# Shaping a minibinder for a DUF6966 domain-containing protein from Shimia

This site poses a mixed chemical problem. On the target, a DUF6966 domain-containing protein from Shimia, aromatic helical surfaces flank a stretch where glycines, hydrophobic side chains and aspartates lie close together. A binder has to cover the greasy groups without leaving their polar neighbours short of hydrogen bonds.

Target sequence: MFKKLFRQKSRVERIHDELKVLIELLESSEGREFWVSQLRSLMKATNETQLCNAVQTIYGGMGSFNDIVFHKLNGDTGTEEELNGLNERFHHHKTRLYGLTQKHT

Starting binder: MEEKDIKFLKERKELYKKFGFKDFFEFAEYIQKKATKEQKKLYKELYDKYGGPKFNIKLRKDVKS

Computed backbone of the complex, before any changes:
């Protein structure tokens, strides 16, 4: 009962936390509604295995989530400093999400 | 970001402009949803030319895509 108040976050909760940060970063720039919708859809998964497998699929393929970088050559606006900061945060959380959702041996 | 990654982004921009898109994100959505095998192959050739850009997470051998 009160264990919920003091327990460590589950893997699903940690995955959701990473997805929320990534969605926030994508929403800071225009044109990424496709990816935002994709990430929001992932949070509808009903169990940990289903969620991890679904998340892993977004990293592969041409034009995938893994292809996203914040840069003027993609049509992004903002100063070089702002874009570098977004890229550092995006790469960090993208990497954490990948690690949280890959299969364990 | 390395010069190789910047060259990739420049060539990718030329590609998405050639397809008639104003930014990479319209192009990426098109590639995911509507592009033909031949159109996807053009992007794949560019991707492979640069050995998979460094800013992308490399997929491990036990997670195939």
């Amino acid at each position: 009962m009160f264990k919920k108040l003091f327990r460590q976050k589950s893997r699903v909760e940690r995955i959701h936390d990473e997805l929320k940060v990534l969605i926030e970063l994508l929403e800071s720039s225009e044109g990424r509604e496709f990816w935002v919708s994709q990430l929001r859809s992932l949070m509808k998964a009903t169990n940990e295995t289903q969620l991890c497998n679904a998340v892993q699929t977004i990293y592969g393929g041409m034009g995938s989530f893994n292809d996203i970088v914040f840069h003027k050559l993609n049509g992004d606006t903002g100063t070089e400093e702002e874009l570098n900061g977004l890229n550092e945060r995006f790469h960090h959380h993208k990497t954490r999400l990948y690690g949280l959702t890959q299969k364990h041996t | 970001m390395e010069e190789k990654d910047i060259k990739f982004l420049k060539e990718r921009k030329e590609l998405y402009k050639k397809f008639g898109f104003k930014d990479f994100f319209e192009f990426a959505e098109y590639i995911q949803k509507k592009a033909t095998k031949e159109q996807k192959k053009l992007y794949k050739e560019l991707y492979d030319k640069y050995g998979g850009p460094k800013f992308n997470i490399k997929l491990r051998k036990d997670v195939k895509s």

All structures and outcomes here are computed predictions, plausible but untested by experiment. Each variant is compared with the parent, the best design so far, and mutations always refer to the binder.

Initially, binder helix 1 lies along target V69, H71 and L73, helix 2 covers target F34 and W35, and helix 3 meets target M62. The binder's C-terminal loop reaches target Y59 and Y98.

## L9I+F25E+N56F

L9I+F25E+N56F ranks far lower than the parent, and the model cannot place it reliably. Binder F25 originally rests against target R32, W35 and N74, while binder N56 hydrogen-bonds to target N66 and D67. Putting charge on an aromatic patch and removing a polar partner could both be costly.

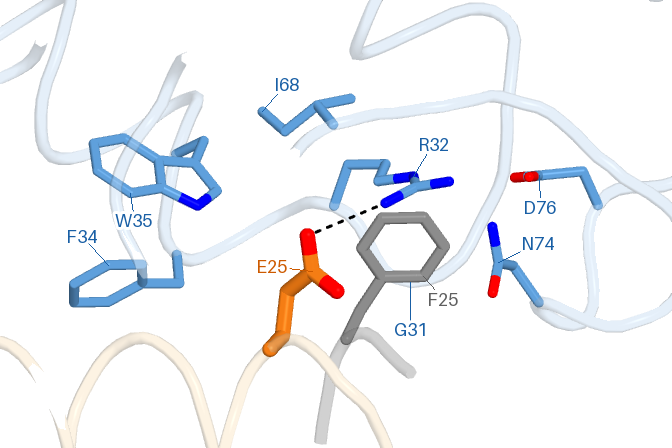
F25E is shown near target R32, W35 and N74, with the old side chain gray, the new one orange and target residues blue. Dashes in these pictures mark polar contacts in a single prediction; some don't hold up in repeat predictions, and the text doesn't count them.

## F21M+E29N+K58Y

Predicted binding is much weaker with F21M+E29N+K58Y, which has no dependable pose. Of these binder residues, only E29 has a steady partner in the parent, target F34, so the contacts do not explain a loss this large.

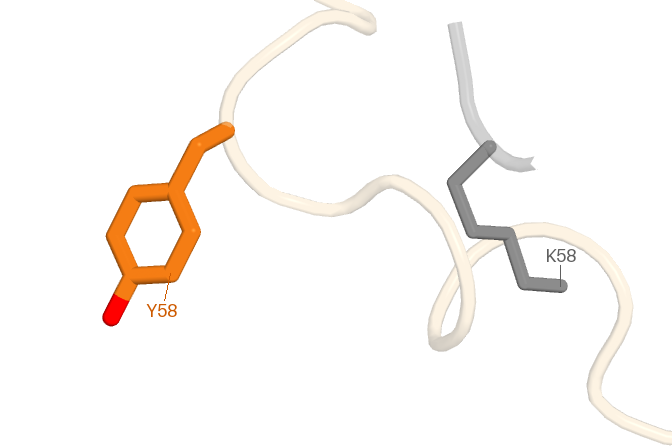
K58Y is overlaid on the parent's pose, with no target residue near enough to draw.

## L9Y+R12Q+I57V

By the score, L9Y+R12Q+I57V is far inferior, and its placement is uncertain. In the parent, binder L9 fits against target V69, H71 and L73, and binder I57 nestles among target Y59, K94, T95 and Y98. Tyrosine may crowd the first site while valine underfills the second.

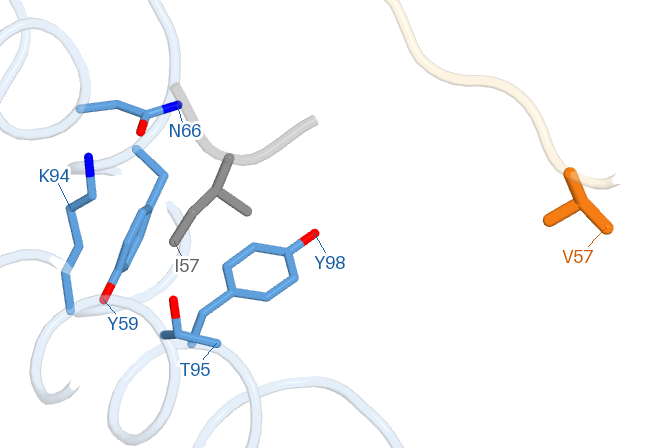
I57V is laid onto the parent's pose beside target Y59, K94, T95 and Y98.

## K10V+F24Q+I57Y

K10V+F24Q+I57Y ranks much lower, with no convincing complex. Binder F24 normally lies against target D67 and N74 and shares a backbone hydrogen bond with the latter. Glutamine could keep that bond, but lacks the ring that may hold it in position.

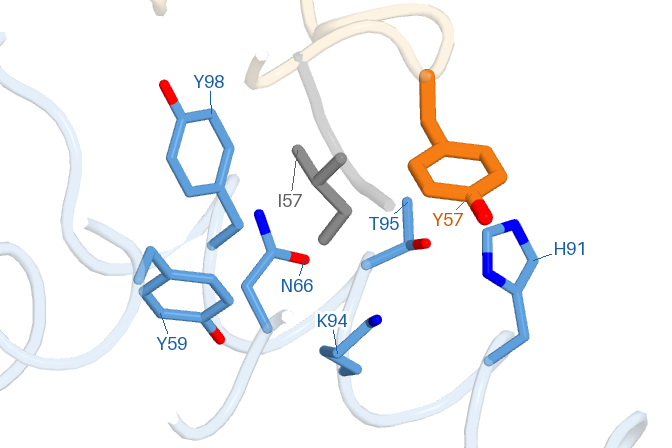
I57Y appears on the parent's pose among target Y59, N66 and Y98.

## R12M+F25D+T36S

Predicted binding is weaker for R12M+F25D+T36S. Binder D25 forms a salt bridge with target R32 but gives up the ring's contacts with target W35 and N74. Binder M12 also loses arginine's hydrogen bond to target N74. The new charge pair apparently does not repay these losses.

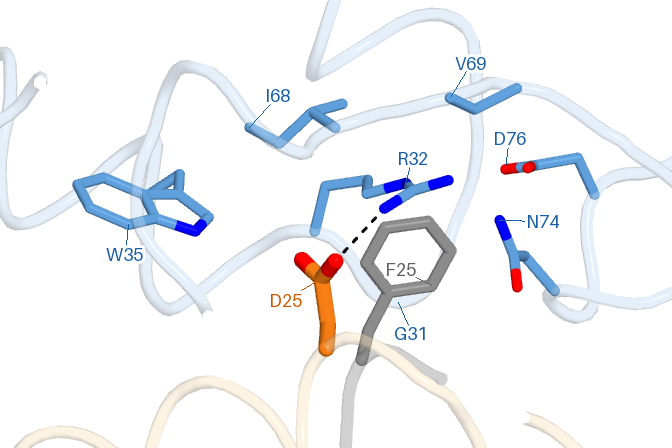
F25D is shown with target R32, W35 and N74.

## K10W+Y16Q+K44Y

The variant K10W+Y16Q+K44Y ranks far lower and finds no reliable position. Binder Y16 hydrogen-bonds to the backbone of target L73 in the parent, a distance glutamine may not span. The mutations also put bulky rings where flexible lysines rest on target L73 and M62.

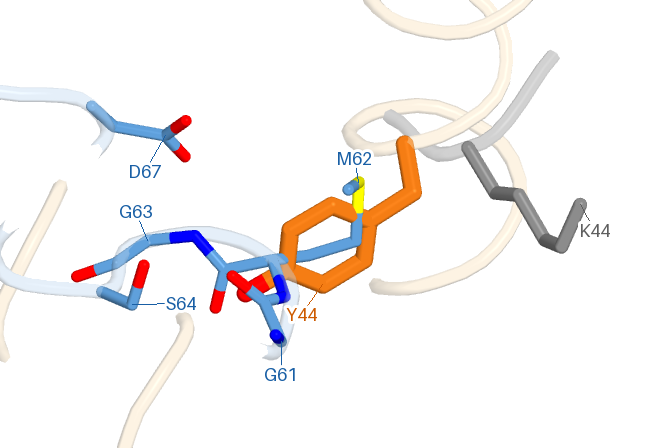
K44Y is superimposed on the parent's pose near target M62 and D67.

## K10E+A28G+I31V

K10E+A28G+I31V is inferior by the score. Binder E10 and V31 keep their predecessors' partners, but G28 loses target W35 and only grazes target G63. Binder R12 and F24 also let go of target N74. Alanine's methyl group may both fill a small gap and steady helix 2.

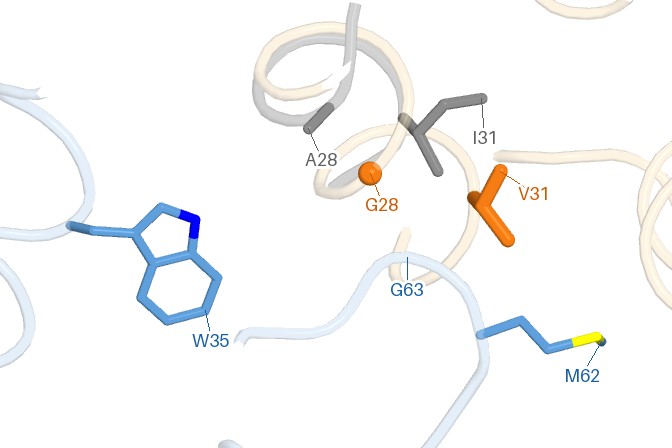
A28G and I31V are shown beside target W35, M62 and G63.

## F25Y+E29Q+Y43W

F25Y+E29Q+Y43W ranks higher and becomes the parent. Binder Y25 keeps a ring against target R32 and W35 while adding hydrogen bonds to target R32 and D76. Tyrosine seems suited to this aromatic patch with a polar rim.

Binder Q29 stays on target F34. Binder W43 still covers target M62 but drops the hydrogen bond to target D67, which binder Y47 now supplies. Because the mutations arrive together, none can be credited alone.

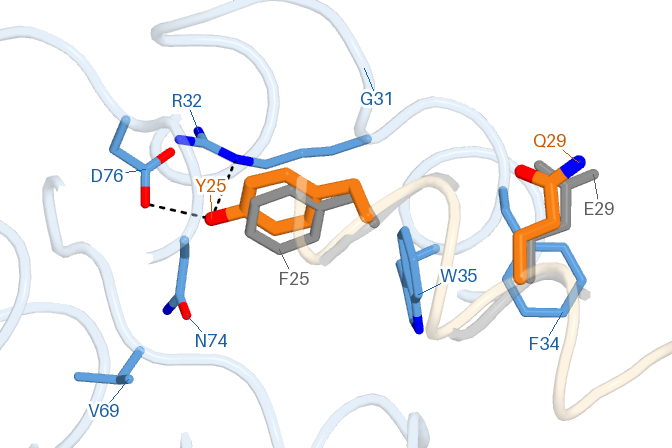
F25Y and E29Q are shown with target R32, F34, W35 and D76.

## Q29N+Y47H+R60L

With Q29N+Y47H+R60L, predicted binding is far weaker and the pose unresolved. In the parent, binder Y47 touches target M62 and bonds to target D67, while binder R60 bonds to target Y98 and K103. Histidine may be too short, and leucine's side chain cannot donate a hydrogen bond.

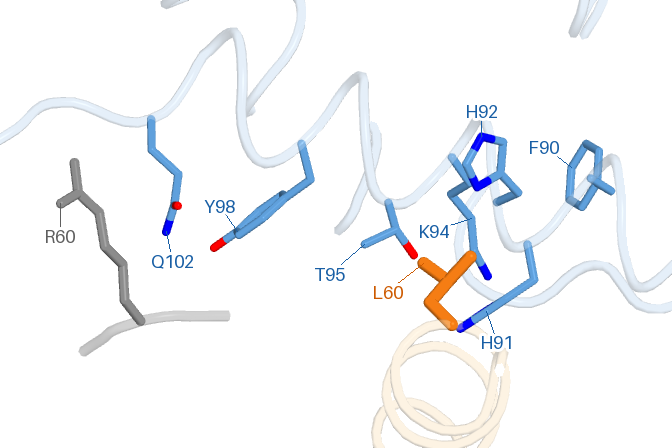
R60L is placed on the parent's pose near target H91, K94 and Y98.

## F55E+N56I+D62P

F55E+N56I+D62P is superior by the score and is carried forward. Binder positions 55 and 56 lose their contacts with target V69, K94 and N66, while binder P62 gains one with target T95. The pose shifts, bringing binder P53 onto target M62 and moving binder I57 from target Y59 to G61. Proline may stiffen the loop, but the contacts do not clearly explain the gain.

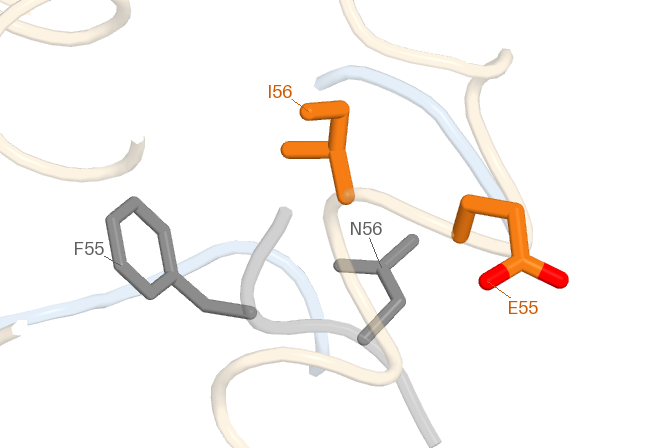
F55E and N56I are shown with the old binder laid onto the new pose and no target residue close enough to draw.

## Y25D+A28L+Q32N

Y25D+A28L+Q32N ranks far lower than the new parent and cannot be placed with confidence. On binder helix 2, aspartate may repel target D76, which the tyrosine bonds to. Leucine may crowd target W35 and G63, and asparagine may fall short of the target M62 backbone.

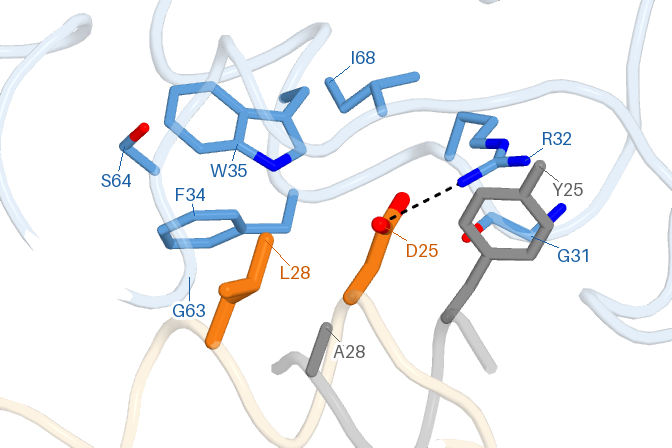
Y25D and A28L appear beside target R32, W35 and G63.

## M1H+K13G+R60M

Modelled binding is much weaker for M1H+K13G+R60M, whose pose is uncertain. Methionine cannot keep the salt bridge that binder R60 makes with target D67 in this parent. Glycine removes a side chain resting on target L73 and may loosen binder helix 1.

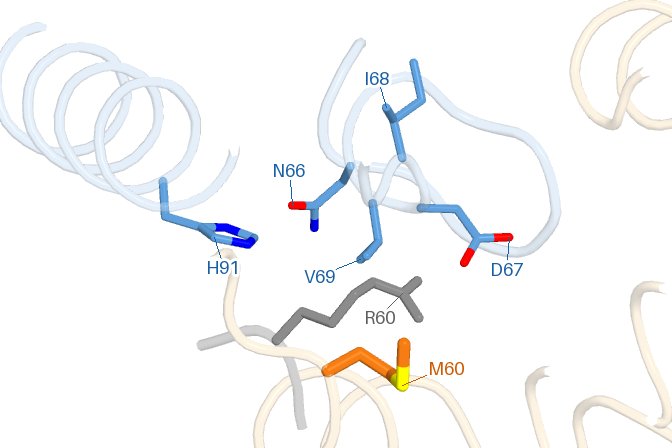
R60M is overlaid on the parent's pose near target D67, V69 and H91.

## I6L+F24M+Q32D

I6L+F24M+Q32D is far inferior by the score and docks differently. Binder position 24 trades target D67, I68 and N74 for V69. Binder position 32 leaves target F34, M62 and G63, bonding instead to target H71 beside the like charge of target E80. The original pair probably helps hold helix 2 in register.

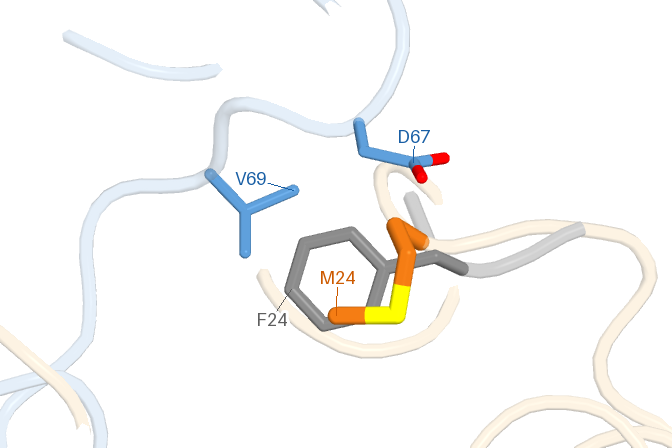
F24M is shown near target D67 and V69, with the old binder laid onto the new pose.

## L9S+R12M+I31D

The combination L9S+R12M+I31D ranks much lower and yields no trustworthy pose. Serine offers little to replace leucine against target H71 and L73. Methionine cannot reproduce arginine's salt bridge to target D67, and aspartate brings charge near the hydrophobic target M62.

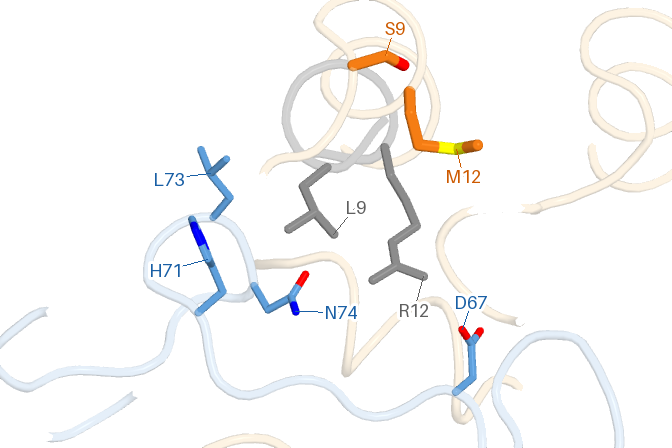
L9S and R12M are laid onto the parent's pose beside target D67, H71, L73 and N74.

## F24H+Y25F+I57K

For F24H+Y25F+I57K, predicted binding is far weaker, with no settled placement. Phenylalanine lacks the hydroxyl that binder Y25 offers target D76. Histidine and lysine make two hydrophobic binder contacts more polar, probably raising the cost of burying them.

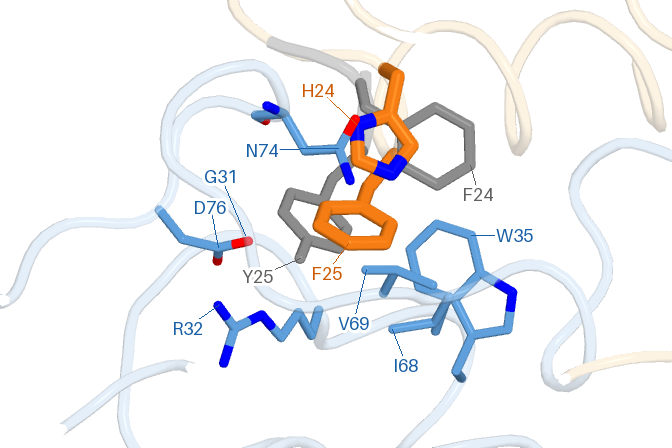
Y25F and F24H appear on the parent's pose with target W35, I68, N74 and D76.

## R12K+Y47R+R60Y

By the score, R12K+Y47R+R60Y is greatly inferior, and its docking is unreliable. All three original binder residues engage target D67, the arginines through salt bridges and the tyrosine through a hydrogen bond. Net charge is preserved, which suggests that the reach and geometry of each group matter.

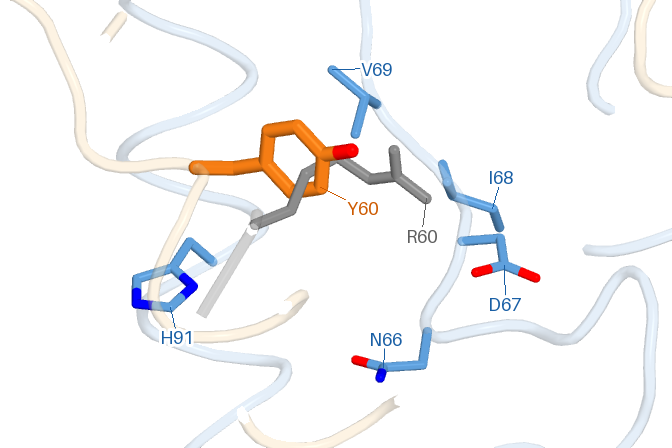
R60Y is shown beside target D67, V69 and H91.

## I31V+G52P+E55F

I31V+G52P+E55F ranks higher, and all three mutations are kept. In a shifted pose, the restored binder F55 lies against target V69, N87, E88 and H91, and its backbone bonds to target H91 and K94. The glutamate it replaces has no steady partner. Binder I56 now reaches target N66, and binder V31 sits on target M62, although binder Y47 loses some packing.

Binder P52 makes no lasting contact but may shape the loop. Both removing and restoring F55 accompany gains, and I31V also occurs in a lower-ranking variant, so their value probably depends on context.

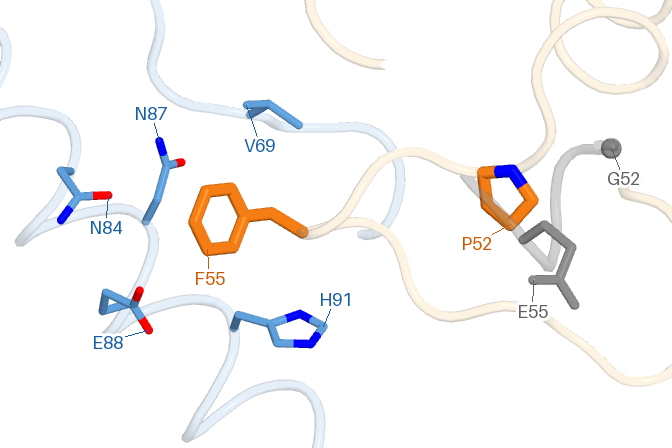
E55F and G52P are shown with target V69, N87, E88 and H91, the old binder laid onto the new pose.

## The final design

This last variant is the best overall and ranks far higher than the start. It carries F25Y+E29Q+I31V+Y43W+G52P+N56I+D62P.

Final binder: MEEKDIKFLKERKELYKKFGFKDFYEFAQYVQKKATKEQKKLWKELYDKYGPPKFIIKLRKPVKS

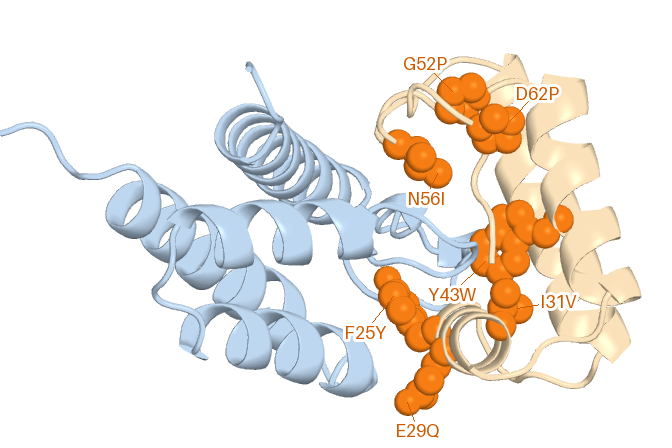
The whole final complex is shown with the target pale blue, the binder pale orange and side chains that differ from the start as orange spheres.

## What this target wants

The predictions favor a binder helix 2 with aromatic F24 against target I68 and N74, and Y25 covering target W35 while bonding to target D76. Small A28 fits against target G63, and Q32 is long enough to reach the target backbone at G61 and M62.

Around that core, they favor hydrophobic binder L9 on target L73, binder V31 and W43 on target M62, and hydrogen-bond donors at binder positions 12 and 47 for target D67. In the binder's loop, hydrophobic F55, I56, I57 and L59 carry the contact, perhaps helped by flanking prolines.

Because mutations come in groups, the warnings are inferences. The predictions argue against acids at binder positions 25, 31 and 32, glycine or bulk at 28, replacing F24 or I57, and stripping target D67 of its polar partners.